# Minibinder variants against the mitochondrial 10 kDa heat shock protein

The starting minibinder covered a surface of the mitochondrial 10 kDa heat shock protein that ran from the C-terminal strand, across a patch of leucines bordered by charged residues, to a long loop. Its N-terminal strand paired with the target's strand, its first helix lay over the patch, and its third helix met the loop.

Target sequence: MATKLKSAKSIVPLLDRILVQRIKADTKTASGIFLPEKSVEKLSEGRVISVGKGGYNKEGKLAQPSVAVGDRVLLPAYGGSNIKVGEEEYSLYRDHELLAIIKE

Starting binder, 71 residues: GMTIEVRNLSDRQFAQLMVYLLRRAARNGPISLRSFERRLRRMGIRPSPRQRRIVRREFERFRREVARRNS

The two are predicted to dock like this:
Amino acid sequence: MATKLKSAKSIVPLLDRILVQRIKADTKTASGIFLPEKSVEKLSEGRVISVGKGGYNKEGKLAQPSVAVGDRVLLPAYGGSNIKVGEEEYSLYRDHELLAIIKE
Amino acid sequence: GMTIEVRNLSDRQFAQLMVYLLRRAARNGPISLRSFERRLRRMGIRPSPRQRRIVRREFERFRREVARRNS
């Protein structure tokens, strides 16, 4: 049997869920200074792969997700549900669990 | 420049954000607490008094760890 999923893009997050792929962070600066790796809580950056349609507010109306496909986001140190597609790993988060959107 | 869109964060989440921003800020060399606080304001981050204590705490932890790893 082949795997159930051939591509992460075949995953359609429900409601306010967001599919994210983690981005590996550098441990050394361009100046050669080593940055701390054992900080109390390690954050990861991620790239939004797909987004759900949003969640319903207490008034029953659909609230759009706060992120869009392609956004860079900050992920919490804990949480999320891991999904493996082939040898690649992704994480599924609720919209409110994402800490921030990074815009440059 | 870089801006960051955040929502109400717990103290733990805010501390995580500070560590992340410190790592980015230090990529071009050492940074002082005052300079880091200025950077936060430019990014749109206005810490409450409680959050300012977290900023200072995380800055000092970061500075010590950088010194330790590069001694």

All structures and shifts in binding described here came from computation, with no measurement behind them. Each variant was compared with its parent, the best design up to that point. Changed residues always belong to the binder.

## Q16Y and R69N

Gln16, in the first helix, lay against target Glu41 and Leu43, while Arg69, in the third, grazed target residues Phe34 to Glu37. The pair of changes was predicted to be deleterious. The variant could not be placed reliably, so its contacts were unknown. A rigid tyrosine ring may have fitted poorly where glutamine could flex, but neither change was isolated.

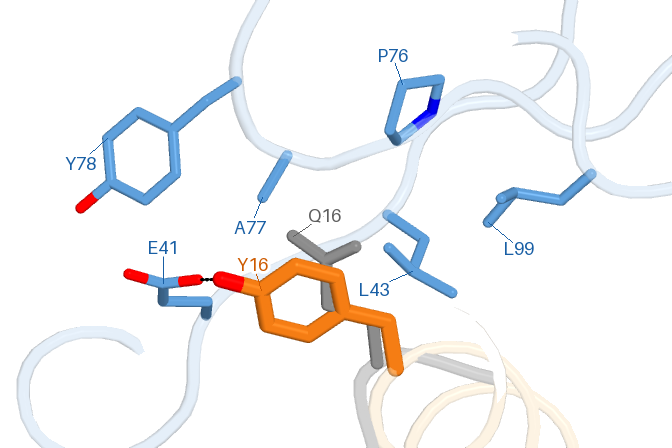
Q16Y with the old side chain in gray, the new one in orange, and target residues including Glu41, Leu43 and Tyr78 in blue. Dashes in these pictures mark polar contacts in a single prediction; only those that persist from model to model count as bonds in the text.

## E5D and Q13Y

Glu5, in the binder's strand, made a backbone hydrogen bond to target Ile101 and a salt bridge to Lys103. Gln13, in the first helix, rested on target Leu99. This variant underperformed in silico, and its binding mode was uncertain. Aspartate's poor fit to strands or tyrosine's bulk could have been responsible.

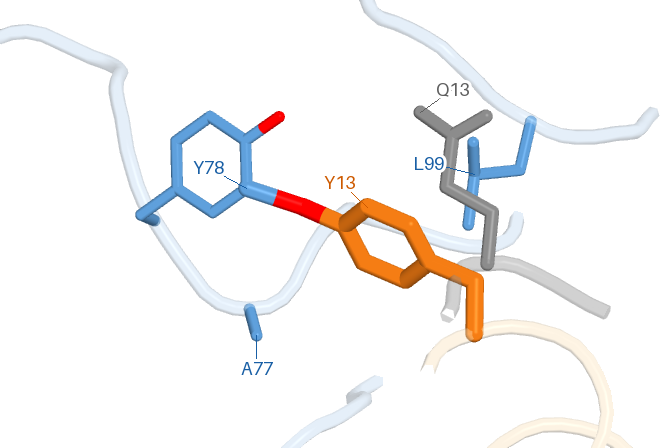
Q13Y beside target Ala77, Tyr78 and Leu99.

## L17V and V66A

Leu17, in the first helix, only brushed target Leu43 and Leu74, and Val66, in the third, contacted target Pro36. The changes were predicted to be neutral and were not kept. Val17 settled against target Leu74 and Leu99, but Ala66 had no lasting contact, and binder Asn70 lost its hydrogen bond to the target's Phe34 backbone. A gain at one site may have offset a loss at the other.

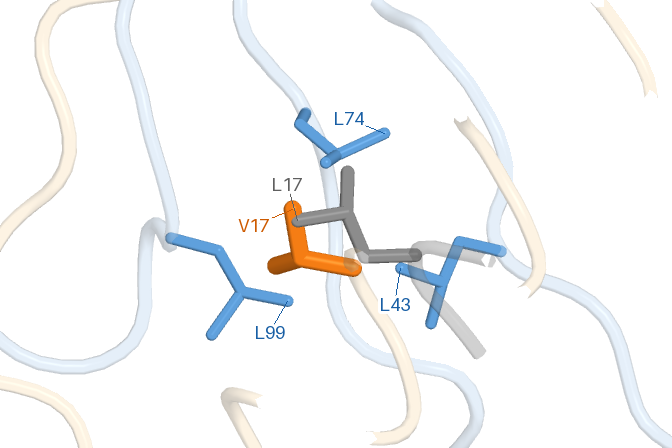
L17V among target Leu43, Leu74 and Leu99.

## R24Y and N70D

Arg24, in the first helix, formed salt bridges with target Glu45 and Glu104, although it also lay near the positive Arg72. Asn70 touched target Ile33 and Phe34 and hydrogen-bonded to the latter's backbone. The modelled interface deteriorated, and no dependable arrangement emerged. Tyrosine could not form salt bridges and aspartate lacked asparagine's side-chain hydrogen-bond donor, so either loss might have mattered.

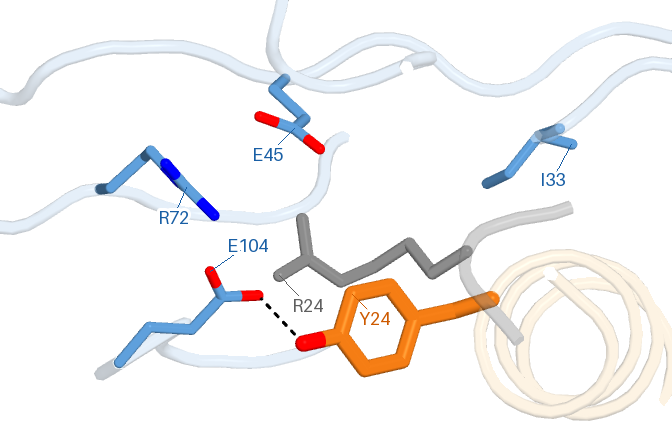
R24Y near target Glu45, Arg72 and Glu104.

## R23V and R69L

Arg23, in the first helix, touched target Leu35 and hydrogen-bonded to the backbone at Asp26 and Pro36. Arg69 skimmed the same loop. The variant performed about as well as its parent in silico and was set aside.

Val23 made only glancing contacts, whereas Leu69 lay against target Phe34, Leu35 and Pro36. Binder Val19 also reached target Val40, and binder Arg27 gained a backbone hydrogen bond with target Ala30. These additions plausibly made up for the lost arginine bonds.

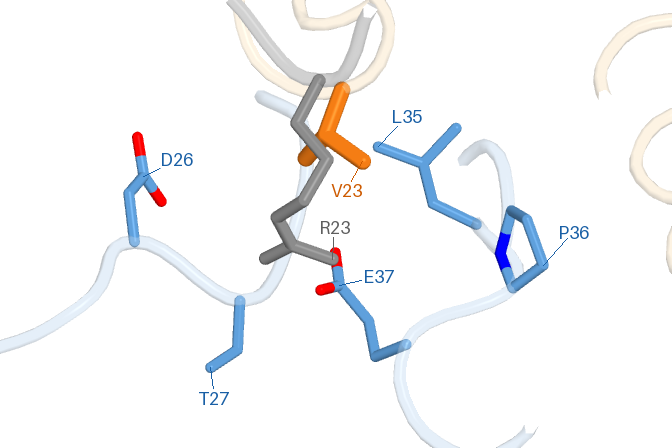
R23V near target Asp26, Leu35, Pro36 and Glu37.

## M2S and F62L

Met2, just before the binder's strand, covered target Ile102, and Phe62, in the third helix, sat on target Pro36. Shrinking both was predicted to be deleterious. The complex was too uncertain to inspect, though each change removed nonpolar surface that had probably helped hold one end of the interface.

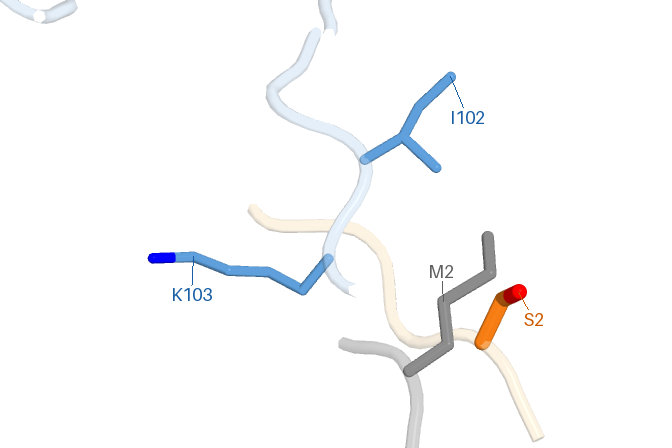
M2S beside target Ile102 and Lys103.

## Q16K and E65W

Gln16 bordered target Glu41 and Leu43, while Glu65, in the third helix, touched target Pro36. The variant underperformed in silico. Lysine near a glutamate and tryptophan near a proline were both chemically reasonable, but without a trustworthy model of the complex the loss went unexplained.

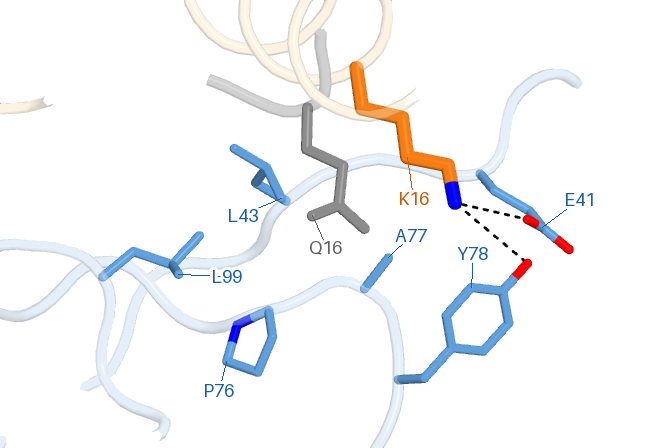
Q16K near target Glu41, Leu43 and Tyr78.

## V6Y and L17V

Val6, in the loop after the binder's strand, contacted target Ala100, and Leu17 was only loosely in touch with target Leu43 and Leu74. Together the changes were predicted to be beneficial, and this variant became the parent.

Tyr6 stayed on target Ala100, Val17 nestled against Leu74 and Leu99, and binder Ile4 gained contact with target Ile102. Fuller nonpolar packing along the target's strand was a likely explanation. L17V had earlier been part of a neutral pair, which pointed toward Tyr6 without isolating it.

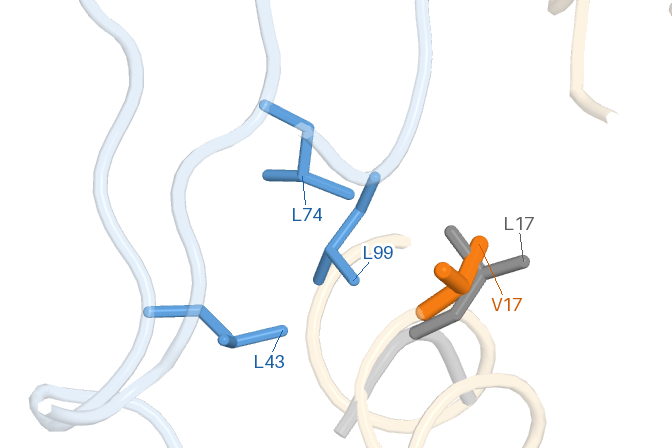
L17V with target Leu43, Leu74 and Leu99.

## Y20S and V66I

Tyr20, in the first helix, spanned target Leu43, Glu45, Leu74 and Ile102 and hydrogen-bonded to Glu45. Val66 met target Pro36. The modelled interface deteriorated sharply, leaving no well-defined complex. Serine was probably too small to cover the central patch, a more drastic alteration than the extra carbon at position 66, although the two were not separated.

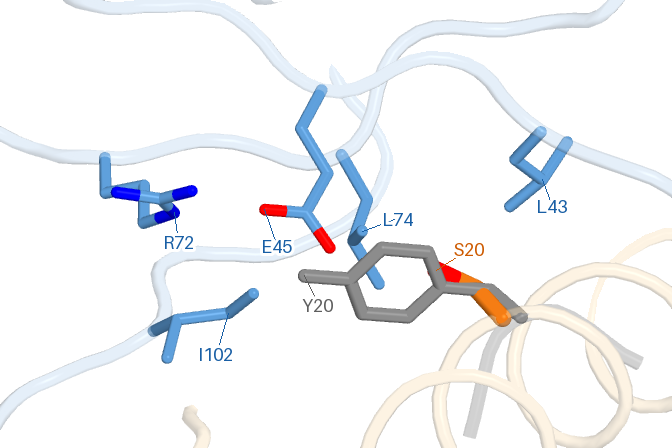
Y20S facing target Leu43, Glu45, Leu74 and Ile102.

## T3V and V17L

Thr3 paired through its backbone with target Lys103, and Val17 contacted target Leu74 and Leu99. The outcome was predicted to be neutral, so the parent stayed.

Val3 preserved the backbone bond, as might be expected of another strand-friendly, beta-branched residue. Leu17 made only light contacts. Binder Phe62 gained target Leu35, while binder Met2 lost target Glu104. The earlier improvement therefore seemed not to depend strictly on valine at position 17.

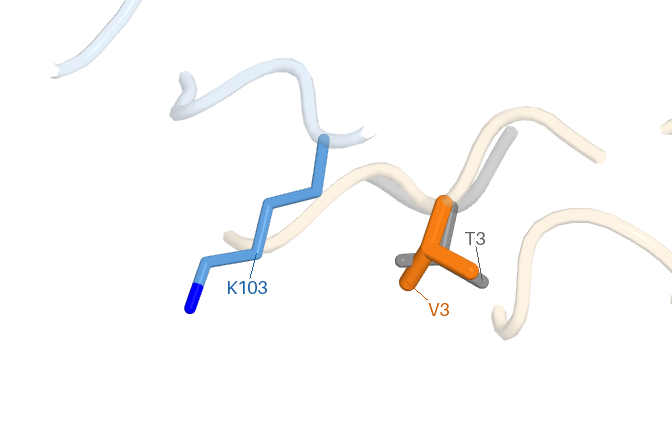
T3V opposite target Lys103.

## Y6R and R24I

Tyr6 lay on target Ala100, while Arg24 formed a salt bridge with target Glu45 close to Arg72. This variant underperformed by a wide margin in silico. Arg6 found no consistent partner, and Ile24 scarcely reached target Glu45. Losing a nonpolar contact and a salt bridge together probably accounted for the drop, in unknown proportions.

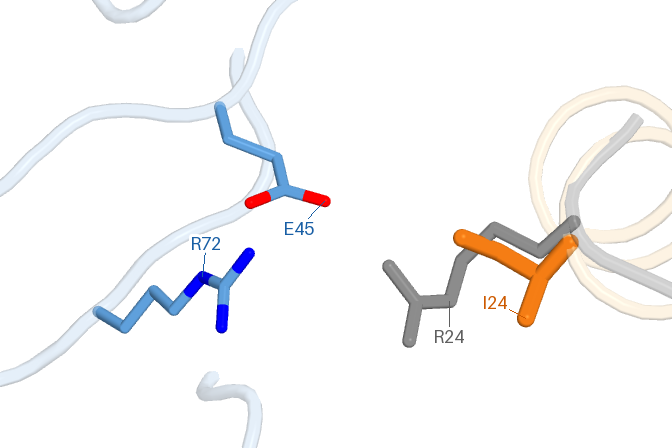
R24I near target Glu45 and Arg72.

## E5D and F62L

Glu5 joined the backbone of target Ile101 and the side chain of Lys103, and Phe62 covered target Pro36. The combination was predicted to be strongly deleterious, and the binder's position could not be established. Each change had already appeared in an unfavorable pair. Aspartate may have weakened the strand while leucine gave up ring contact with the proline.

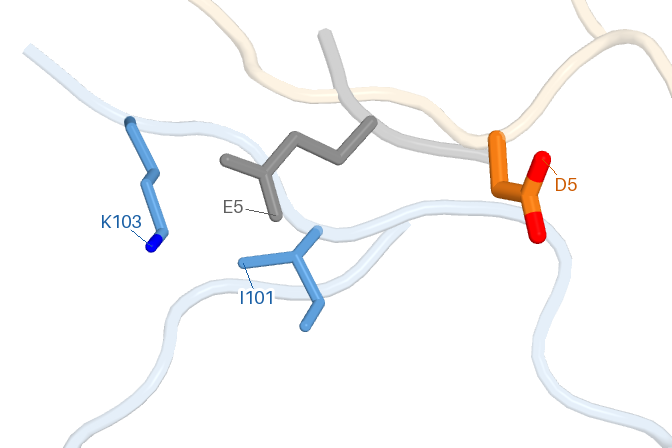
E5D laid onto the earlier design's pose, beside target Ile101 and Lys103.

## R23P and V66M

Arg23 hydrogen-bonded to the backbone of target Asp26 and Pro36 and touched Leu35 and Val40. Val66 contacted target Pro36. The modelled interface improved, and both changes were carried forward.

Pro23 retained target Leu35, and the longer Met66 reached Phe34 as well as Pro36. Binder Gln13 and Gln16 gained hydrogen bonds to the backbone of target His96 and Ala77, respectively, and Gln16 also met Leu99. Binder Arg24 no longer sat close to target Arg72, though binder Asn70 lost its bond to target Phe34. Proline usually strains a helix, but these scattered differences suggested that the helix had settled more favorably.

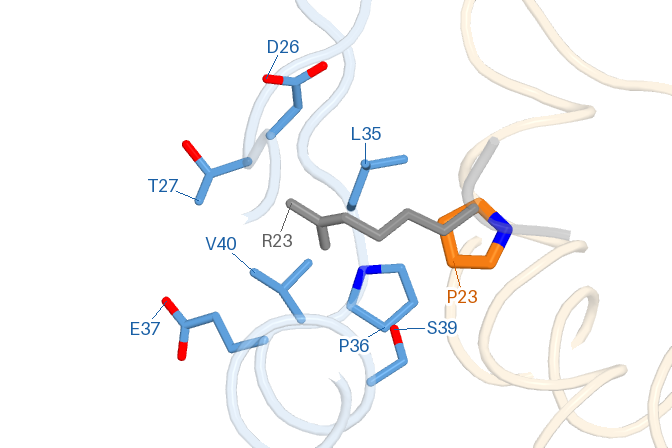
R23P near target Asp26, Leu35, Pro36 and Val40.

## R27H and G29Q

Arg27, in the first helix, formed a salt bridge with target Asp26 and hydrogen bonds involving the backbone at Thr29 and Ala30. Gly29, in the following binder loop, grazed target Ser31 and Ile33. The variant underperformed in silico.

His27 touched only target Ile33, Gln29 made no persistent contact, and binder Arg69 came off target Pro36. Losing the polar attachments to the target's loop was a plausible cause, though replacing a flexible glycine could also have contributed.

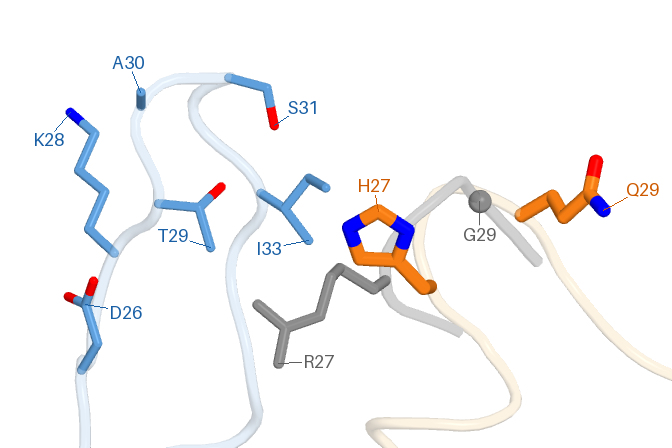
R27H and G29Q along the target loop, including Asp26, Thr29, Ala30 and Ile33.

## P23F and M66L

Pro23 rested on target Leu35, and Met66 on target Phe34 and Pro36. These changes were predicted to be deleterious.

Phe23 spread across target Leu35, Pro36, Ser39 and Val40, while Leu66 exchanged Phe34 for Leu35. However, binder Gln13 and Gln16 lost their recently gained contacts, and binder Arg24 again approached target Arg72. The large ring may have displaced the helix, so that extra local contact came at a cost elsewhere.

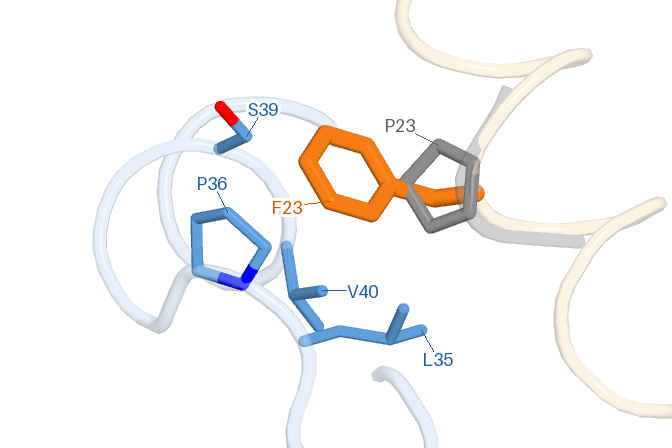
P23F against target Leu35, Pro36, Ser39 and Val40.

## I4D and Y20R

Ile4, in the binder's strand, and Tyr20 both contacted target Ile102, with Tyr20 also covering Leu43, Glu45 and Leu74. The modelled interface deteriorated severely, and no credible docked structure resulted. Both changes put charge against nonpolar surface, where shedding water would probably have been costly.

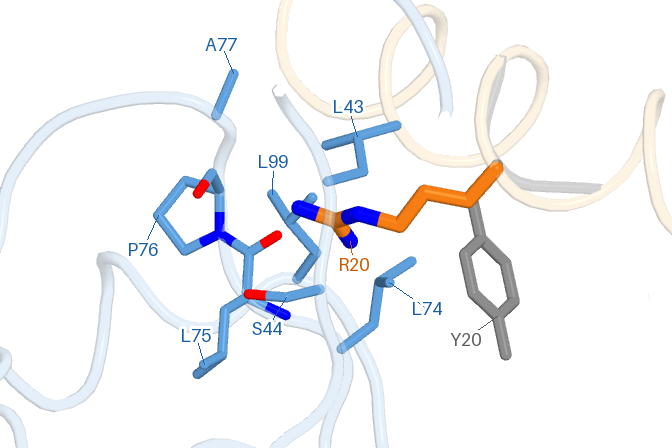
Y20R laid onto the earlier design's pose, near target Leu43, Leu74, Pro76 and Leu99.

## E5I and P23V

Glu5 kept its backbone bond to target Ile101 and lay against Lys103, though without a salt bridge in this parent. Pro23 touched target Leu35. The variant outperformed the parent in silico and replaced it.

Ile5 preserved both contacts, and Val23 shifted to target Ser39 and Leu43. Binder Arg27 and Asn70 gained hydrogen bonds to the backbone of target Asp26 and Phe34, respectively. On the other hand, binder Val19 left target Leu43, binder Arg69 left target Pro36, and binder Arg24 neared target Arg72. Isoleucine's preference for strands and the restored helical backbone donor at position 23 could each have helped.

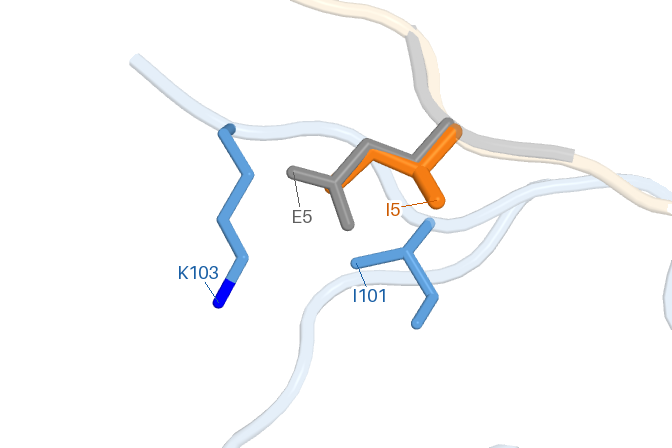
E5I alongside target Ile101 and Lys103.

## R24T and R27T

Arg24 now sat near target Arg72 without a salt bridge. Arg27 touched target Asp26 and Thr29, with a salt bridge and hydrogen bond to Asp26 and a backbone bond to Ala30. The two threonines were predicted to be neutral and were not adopted.

Thr24 just reached target Asp26. Binder Thr27 lay along target Thr27, Lys28 and Thr29 and kept the Ala30 bond. Relief of charge repulsion may have balanced the lost salt bridge. Arg24 also seemed to have less to lose than in the earlier parents.

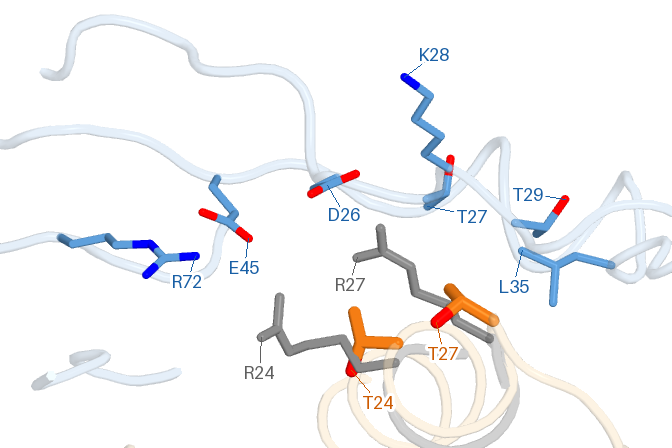
R24T and R27T near target Asp26, Thr27, Thr29, Glu45 and Arg72.

## Y20H and R27H

Tyr20 still covered target Leu43, Glu45, Leu74 and Ile102, and Arg27 held the target's loop at Asp26, Thr29 and Ala30. The modelled interface deteriorated, and the parent was retained.

His20 kept the hydrogen bond to target Glu45 but fell short of Ile102. His27 touched target Asp26, Thr29 and Leu35 without arginine's polar bonds. Binder Val19 regained target Leu43 and binder Arg24 regained its salt bridge to target Glu45, apparently too little to compensate. Both His27 variants had lost the Ala30 bond that the neutral threonine variant kept.

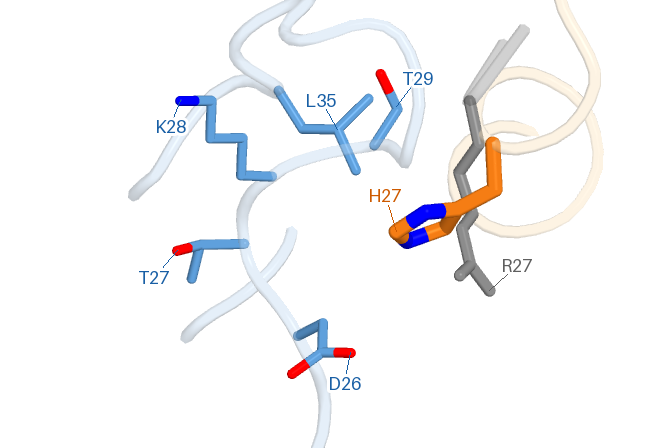
R27H beside target Asp26, Thr29 and Leu35.

## The resulting design and the target's preferences

The best design was the E5I and P23V variant, which differed from the start by E5I, V6Y, L17V, R23V and V66M. It was predicted to bind far better than the starting design, with a confidently modelled interface.

Final binder: GMTIIYRNLSDRQFAQVMVYLLVRAARNGPISLRSFERRLRRMGIRPSPRQRRIVRREFERFRREMARRNS

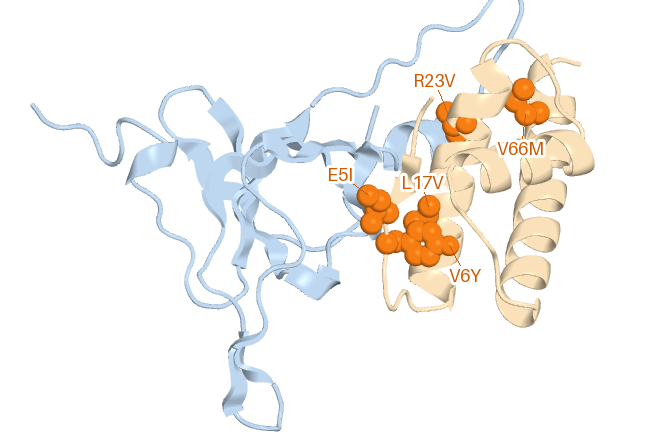
The whole final complex, with the target in pale blue, the binder in pale orange and the side chains that differ from the start as orange spheres.

Because changes came in pairs, preferences at single positions remained inferences. Along target Ala100 to Lys103, the predictions favored backbone pairing through binder positions 3 and 5, with strand-friendly side chains such as Ile5. Nonpolar cover came from binder Met2, Ile4 and Tyr6, and the salt bridge to target Lys103 appeared dispensable.

At the central patch, they favored binder Tyr20, which covered target Leu43, Leu74 and Ile102 while hydrogen-bonding to Glu45. Every variant that replaced it underperformed in silico. Compact residues suited binder positions 17 and 23, and glutamines at 13 and 16 supplied hydrogen bonds to the target's backbone.

At target Phe34 to Pro36, the predictions favored nonpolar contact from binder Phe62 and Met66, with a hydrogen bond from Asn70. Binder position 27 appeared to need its backbone bond to target Ala30, kept by arginine or threonine. The changes to avoid, on these predictions, were aspartate in the binder's strand, charge at positions 6 and 20, a smaller residue at 20 or 62, a bulky ring at 23, histidine at 27, and removal of Arg24 while it formed a salt bridge with target Glu45.